User: The target is 2-phospho-L-lactate guanylyltransferase from Actinomycetota.

Target sequence: MASPWTAIVPFKGSVAAKSRLHALYGVDGEDWARAFLADIIESLRATPEIGKVILITGDSEISAWHQDAEVLMDQGEGLNEAISLGAGATSGPAIVIPADLATLTPADLSALLAEASSIPFGFVRDAAGDGTSLLFANSADLLMPRFGRDSATAHLAGGAVEVLAPLTLRLDIDDAISLVAASGGLRVHAKRLLALAKNFPSNE

Starting nanobody, numbered sequentially along the chain: QLQLVESGGGLVQAGGSMRLSCAASRNIANNAMGWHRQAPGKQRELVAKIYYSKIAYADSVKGRFTISRDNTKNTVYLQMNSLKVEDTAVYYCAADNEDGTDGYWGQGTQVTVSS

Reply: Every structure and every effect on binding here is computed from a model of the interface, not measured.

User: What happens on changing the binder's serine 53 to alanine, in CDR2?

Reply: Predicted affinity is lower than for the starting design, which remains the parent, meaning the best design so far. The edit removes a hydroxyl, but neither version has a reliable placement on the target, so no particular contact can be blamed.

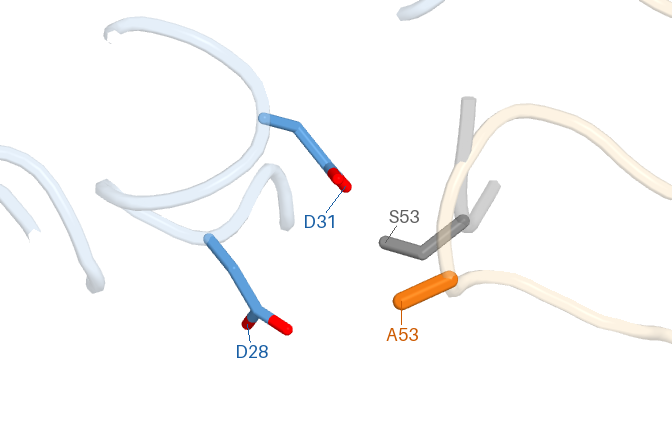
Serine 53 to alanine near target Asp28 and Asp31, with the old side chain gray, the new one orange and target residues blue. In every panel, a dashed line is a polar contact in that particular model; some don't hold up in repeat predictions, and the text doesn't count them.

User: And aspartate 96 to isoleucine, in CDR3?

Reply: This also lowers predicted affinity. A negative charge gives way to a branched hydrocarbon, though with both poses uncertain the cause stays open.

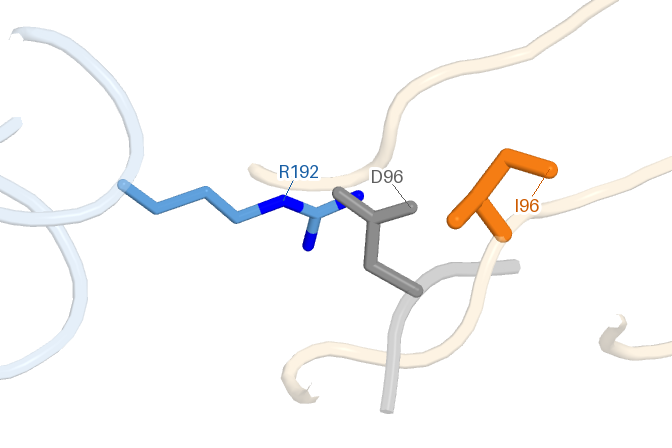
Aspartate 96 to isoleucine, with target Arg192.

User: What about tyrosine 52 to histidine, in CDR2?

Reply: The variant has lower predicted affinity than the parent. Histidine offers a smaller, more polar ring, but there are no trustworthy contacts to compare.

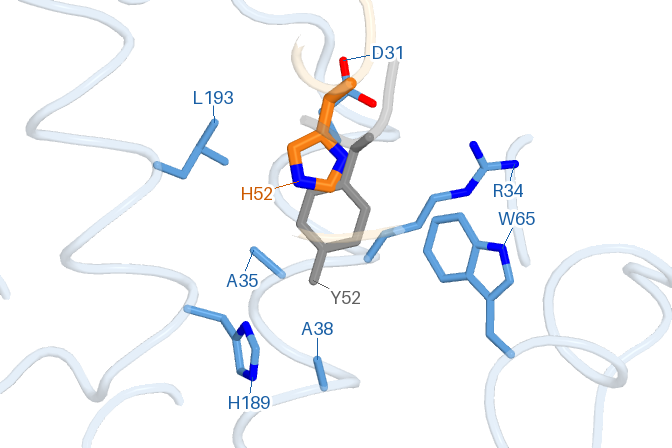
Tyrosine 52 to histidine, near target Asp31, Arg34, Ala35 and Trp65.

User: In CDR1, how does asparagine 30 to aspartate fare?

Reply: Predicted affinity drops. The side chain keeps its shape and gains a negative charge, so charge may be the problem, although neither complex is modelled clearly.

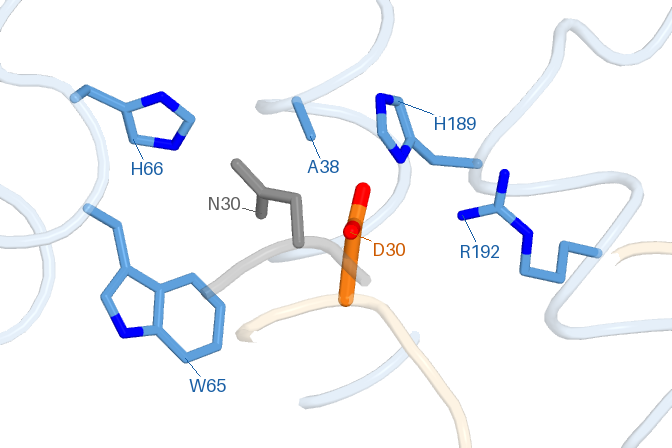
Asparagine 30 to aspartate, near target Ala38, Trp65 and His189.

User: Back in CDR3, what does aspartate 96 to tyrosine do?

Reply: It gives lower predicted affinity. Both tyrosine and isoleucine remove the carboxylate, which suggests that the acid is useful, but the poses are too uncertain to identify a partner.

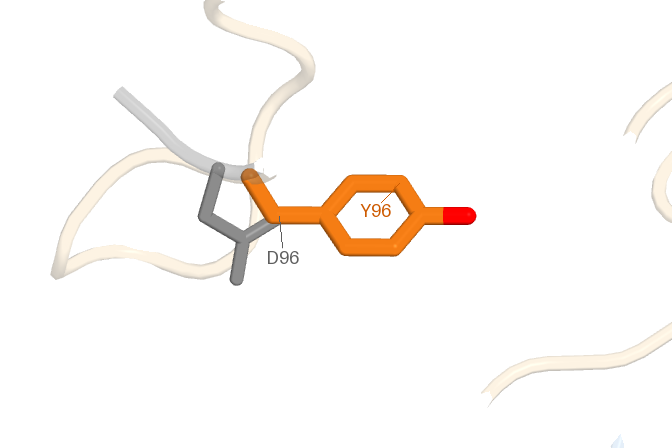
Aspartate 96 to tyrosine, with the old binder laid onto the new pose and no target residue close enough to draw.

User: And asparagine 27 to histidine, in CDR1?

Reply: Predicted affinity is about the same, so the parent keeps Asn27. Exchanging the amide for a polar ring leaves the binder's placement unresolved.

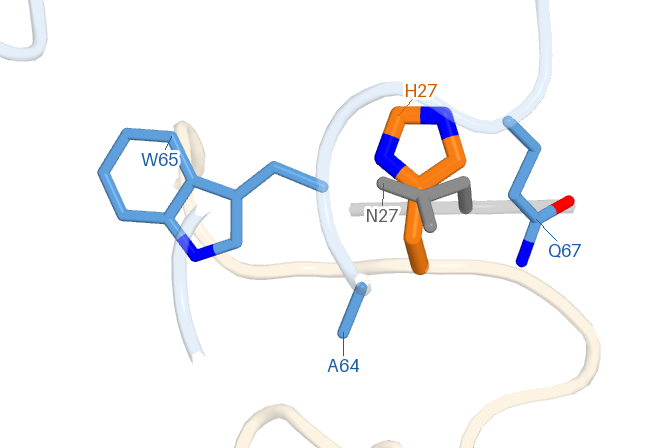
Asparagine 27 to histidine, beside target Ala64, Trp65 and Gln67.

User: What comes of tyrosine 52 to aspartate, in CDR2?

Reply: Predicted affinity comes out lower. As with histidine, losing the large aromatic surface may be the cost, though no dependable pose supports that reading.

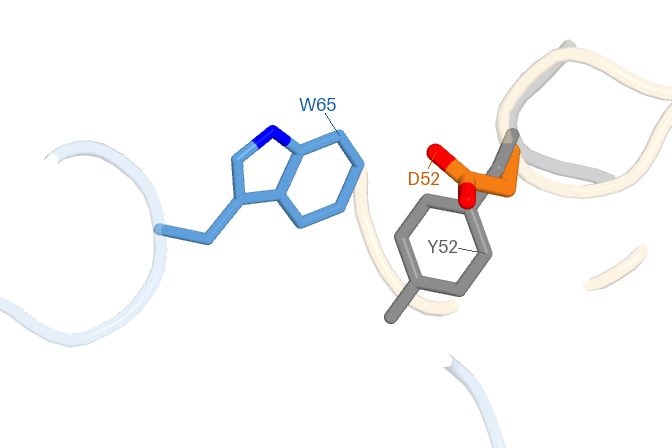
Tyrosine 52 to aspartate near target Trp65, with the old binder laid onto the new pose.

User: How about isoleucine 55 to threonine, in the same loop?

Reply: Predicted affinity is higher, and this variant becomes the parent. The binder now has a credible pose, in which its Thr55 just grazes target Phe200 and Ser202. A smaller side chain with a hydroxyl may suit the target's partly polar C-terminal tail, but such light contact does not fully explain the gain.

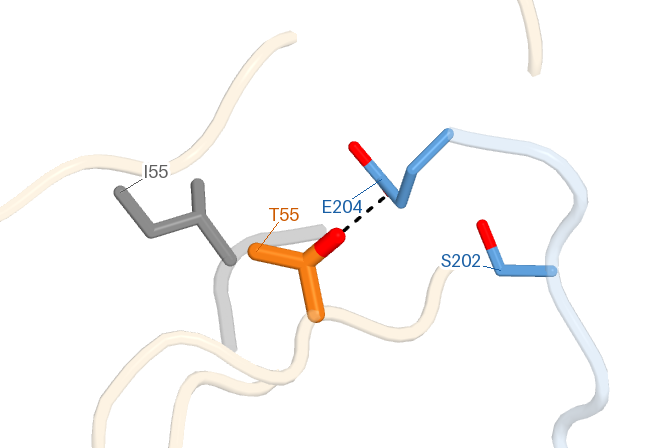
Isoleucine 55 to threonine, with target Ser202 and Glu204.

User: On this parent, what does asparagine 30 to aspartate do in CDR1?

Reply: It makes predicted affinity far lower. The parent's Asn30 hydrogen bonds to the backbone of target Trp65, while its own backbone bonds to target His189. With aspartate, the pose becomes unreliable. The carboxylate cannot donate a hydrogen bond as the amide can, and its charge is probably unwelcome here.

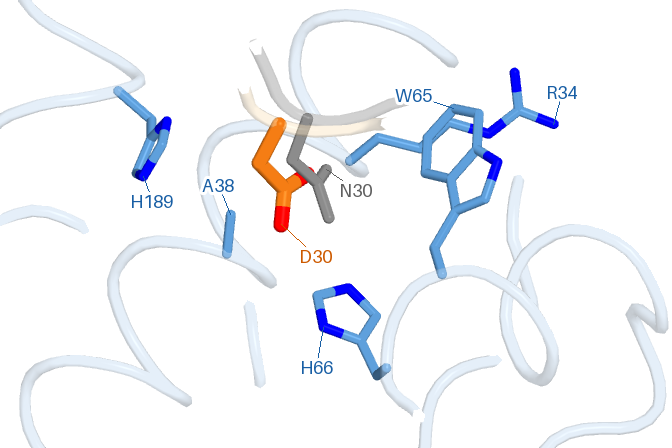
Asparagine 30 to aspartate, among target Arg34, Ala38, Trp65, His66 and His189.

User: What about threonine 101 to phenylalanine, in CDR3?

Reply: Predicted affinity is essentially unchanged, and the parent stays. Thr101 has no consistent partner, whereas the new ring rests against target Leu196, Asn199 and Phe200. The pose shifts, adding packing elsewhere but costing binder Asn30 its hydrogen bonds to target Trp65 and His189. The gains and losses plausibly cancel.

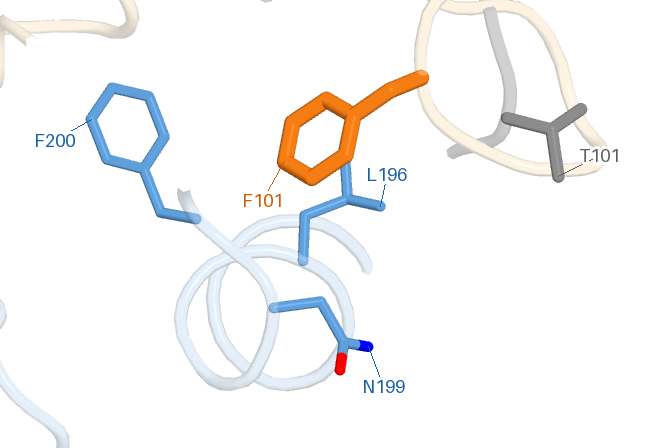
Threonine 101 to phenylalanine near target Leu196, Asn199 and Phe200, with the old binder laid onto the new pose.

User: And next door, aspartate 102 to tryptophan?

Reply: Predicted affinity falls steeply. Binder Asp102 makes no lasting target contact, yet the tryptophan variant cannot be placed with confidence. The contacts do not explain this; the bulky ring or lost charge might alter the shape of CDR3.

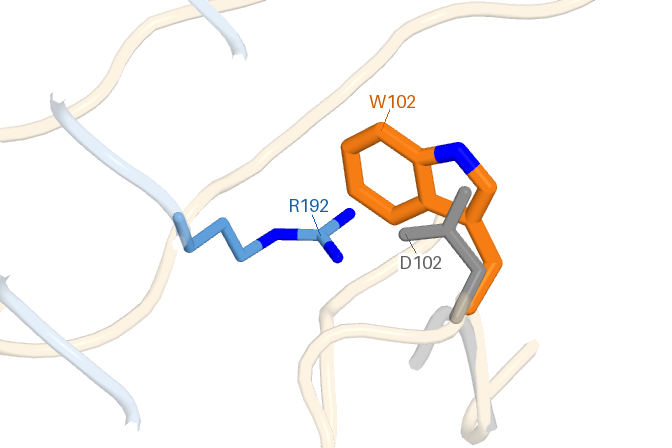
Aspartate 102 to tryptophan near target Arg192, with the variant laid onto the parent's pose.

User: How does tyrosine 51 to leucine fare, in CDR2?

Reply: It raises predicted affinity and is carried forward alongside Thr55. Tyrosine lies against target His189, Arg192 and Leu193 and hydrogen bonds to His189; leucine keeps only the packing against Arg192 and Leu193. Elsewhere, binder Asn27 and Lys54 gain hydrogen bonds to the backbones of target Ala64 and Phe200, respectively, while binder Asn30 loses its bond to target Trp65. A smaller side chain may let the binder settle more comfortably against this helix.

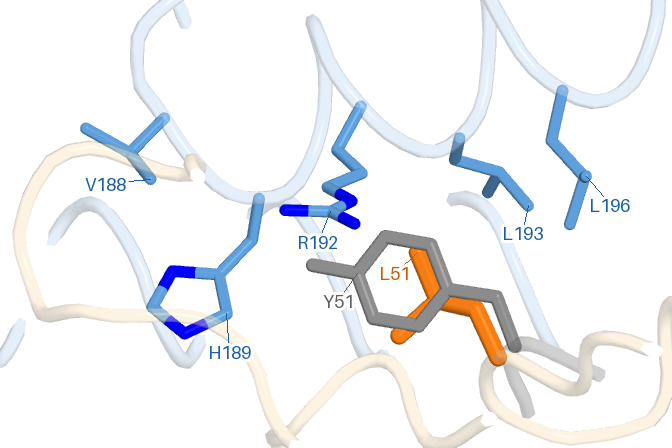
Tyrosine 51 to leucine, facing target His189, Arg192 and Leu193.

User: What does the trial of tyrosine 57 to asparagine show, also in CDR2?

Reply: Predicted affinity holds level, so Tyr57 stays. The tyrosine only brushes target Phe200 and Glu204, while asparagine hydrogen bonds to target Asn203. Binder Asn30 regains its bond to target Trp65, but binder Lys54 loses its bond to target Phe200, which looks like an even trade.

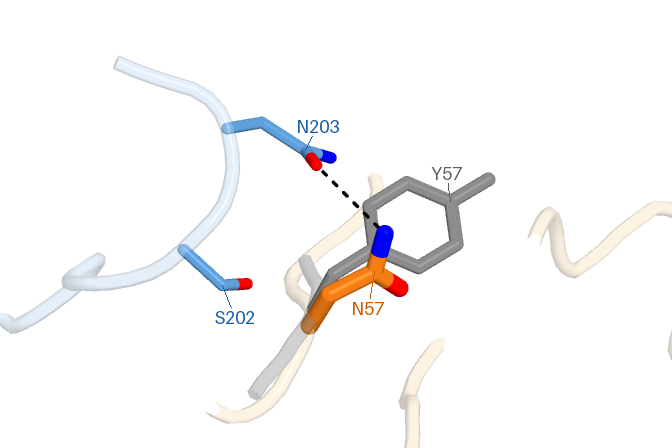
Tyrosine 57 to asparagine, beside target Ser202 and Asn203.

User: And tyrosine 52 to arginine, in that loop?

Reply: Predicted affinity is much lower. The tyrosine nestles against target Asp31, Arg34, Ala35 and Trp65, whereas arginine retains only Asp31 and Ala35. The binder shifts, and its Asn27 loses the bond to target Ala64. A flexible, positive side chain is probably a poor substitute for a flat ring beside the target's Arg34 and Trp65.

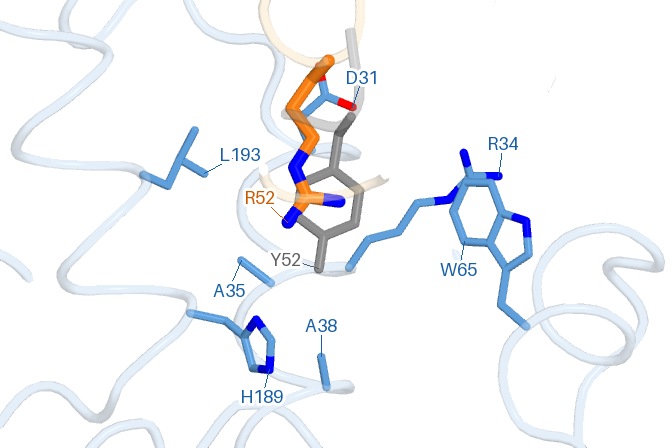
Tyrosine 52 to arginine, among target Asp31, Arg34, Ala35 and Trp65.

User: What happens with asparagine 30 to tyrosine, in CDR1?

Reply: There is no clear change in predicted affinity, and the edit is not kept. Asn30 touches target Ala38 and bonds through its backbone to target His189. Tyrosine spreads across target Ala38, Trp65 and His189 and hydrogen bonds to His66. However, the pose moves, and binder Asn27 loses its bond to target Ala64 while binder Leu51 leaves target Arg192, perhaps offsetting the gain.

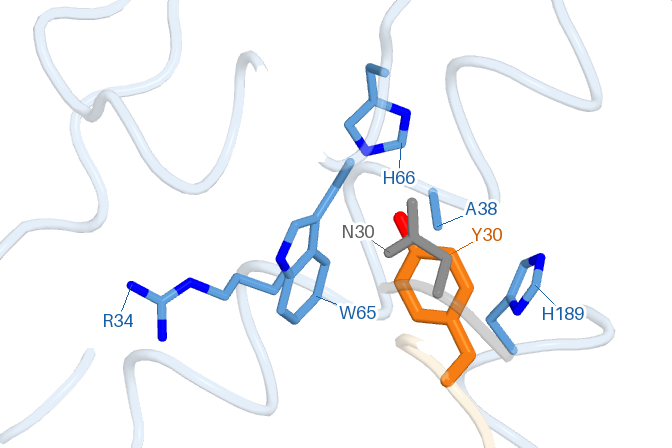
Asparagine 30 to tyrosine, with target Ala38, Trp65, His66 and His189.

User: How about tyrosine 52 to asparagine, in CDR2?

Reply: Predicted affinity ends up far lower, and the variant has no dependable pose. A short amide presumably cannot cover the surface that tyrosine occupies between target Trp65 and the helix bearing Asp31, Arg34 and Ala35.

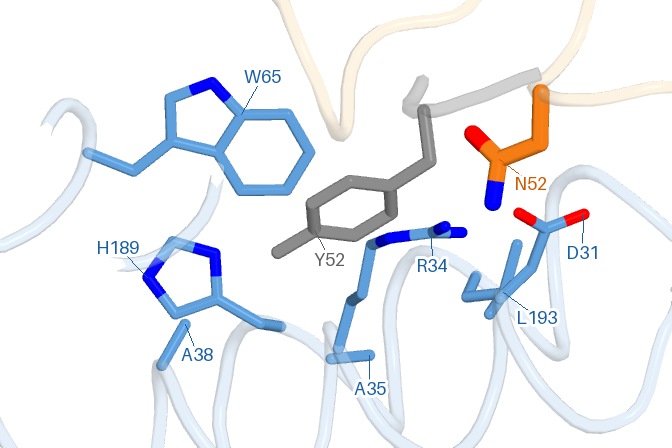
Tyrosine 52 to asparagine, near target Asp31, Arg34, Ala35 and Trp65.

User: And the neighboring leucine 51 to aspartate?

Reply: This gives higher predicted affinity and becomes the parent. Aspartate preserves leucine's packing against target Arg192 and Leu193 and adds a salt bridge to Arg192. Binder Asn30 also bonds to the backbone of target Trp65 and, through its own backbone, to target Arg192, while binder Asn27 lets go of target Ala64. Pairing a compact acid with the positive arginine is the likely benefit.

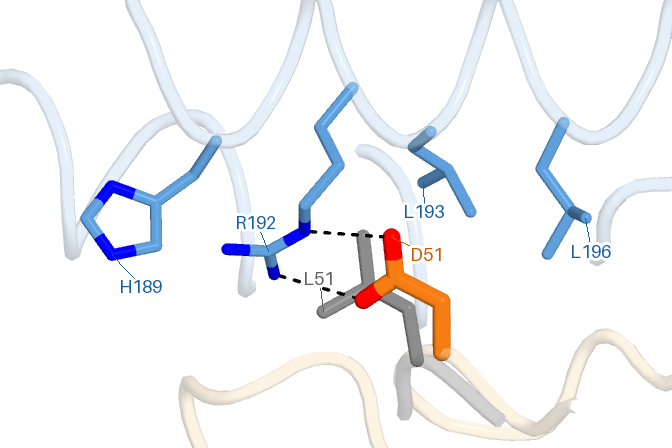
Leucine 51 to aspartate, facing target His189, Arg192, Leu193 and Leu196.

User: What does aspartate 51 to phenylalanine do?

Reply: Predicted affinity is sharply lower, so the parent keeps Asp51. The ring still meets target Arg192 and Leu193 and reaches Leu196, but the salt bridge disappears, as does the bond from binder Asn30 to target Trp65. Given that leucine also outranks tyrosine here, compact size and negative charge seem to matter more than aromatic surface.

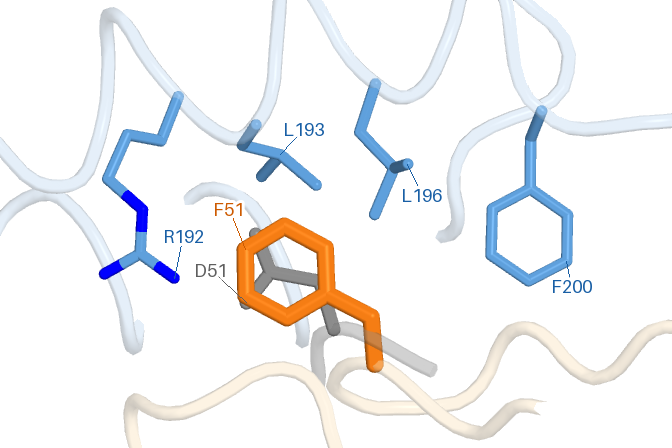
Aspartate 51 to phenylalanine, with target Arg192, Leu193, Leu196 and Phe200.

User: Which design ranks best overall?

Reply: The best carries isoleucine 55 to threonine and tyrosine 51 to aspartate, the latter by way of leucine. Its predicted affinity is far higher than the starting design's, and its interface is modelled with confidence.

Final sequence: QLQLVESGGGLVQAGGSMRLSCAASRNIANNAMGWHRQAPGKQRELVAKIDYSKTAYADSVKGRFTISRDNTKNTVYLQMNSLKVEDTAVYYCAADNEDGTDGYWGQGTQVTVSS

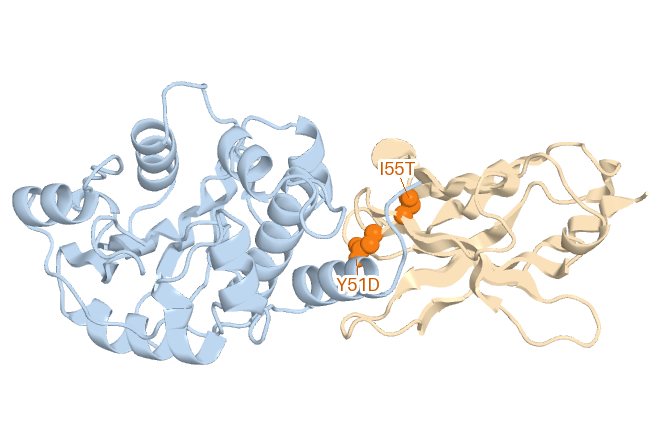
The whole final complex, with the target pale blue, the binder pale orange and side chains that differ from the start as orange spheres.

User: What does this target want from a binder?

Reply: The predictions favor an interface led by CDR2, with acids facing the helix that carries target Arg192. Binder Asp51 and Asp96 both form salt bridges with that arginine in the final model, which may explain the earlier losses at position 96. Beside target Arg34 and Trp65, they favor the large aromatic ring of binder Tyr52, which outranks histidine, aspartate, arginine and asparagine. Binder position 30 does best uncharged and able to donate a hydrogen bond, as asparagine or tyrosine.

Along the target's tail, a small polar residue is preferred at binder position 55, where threonine ends up hydrogen bonding to target Asn203. Binder Ser53 bonds to target Asp31, and alanine there ranks lower. Binder Lys54 lies against target Val27, Leu193 and Leu196, among others, and framework Lys62 pairs with target Glu204, though no trial tests either lysine.

On the binder, the predictions argue against aromatic rings at 51, negative charge at 30, hydrophobic replacements at 96 and tryptophan at 102. New contacts at 57 or 101 bring no clear predicted benefit, so an edit is best judged by what it preserves across the interface as well as by what it adds.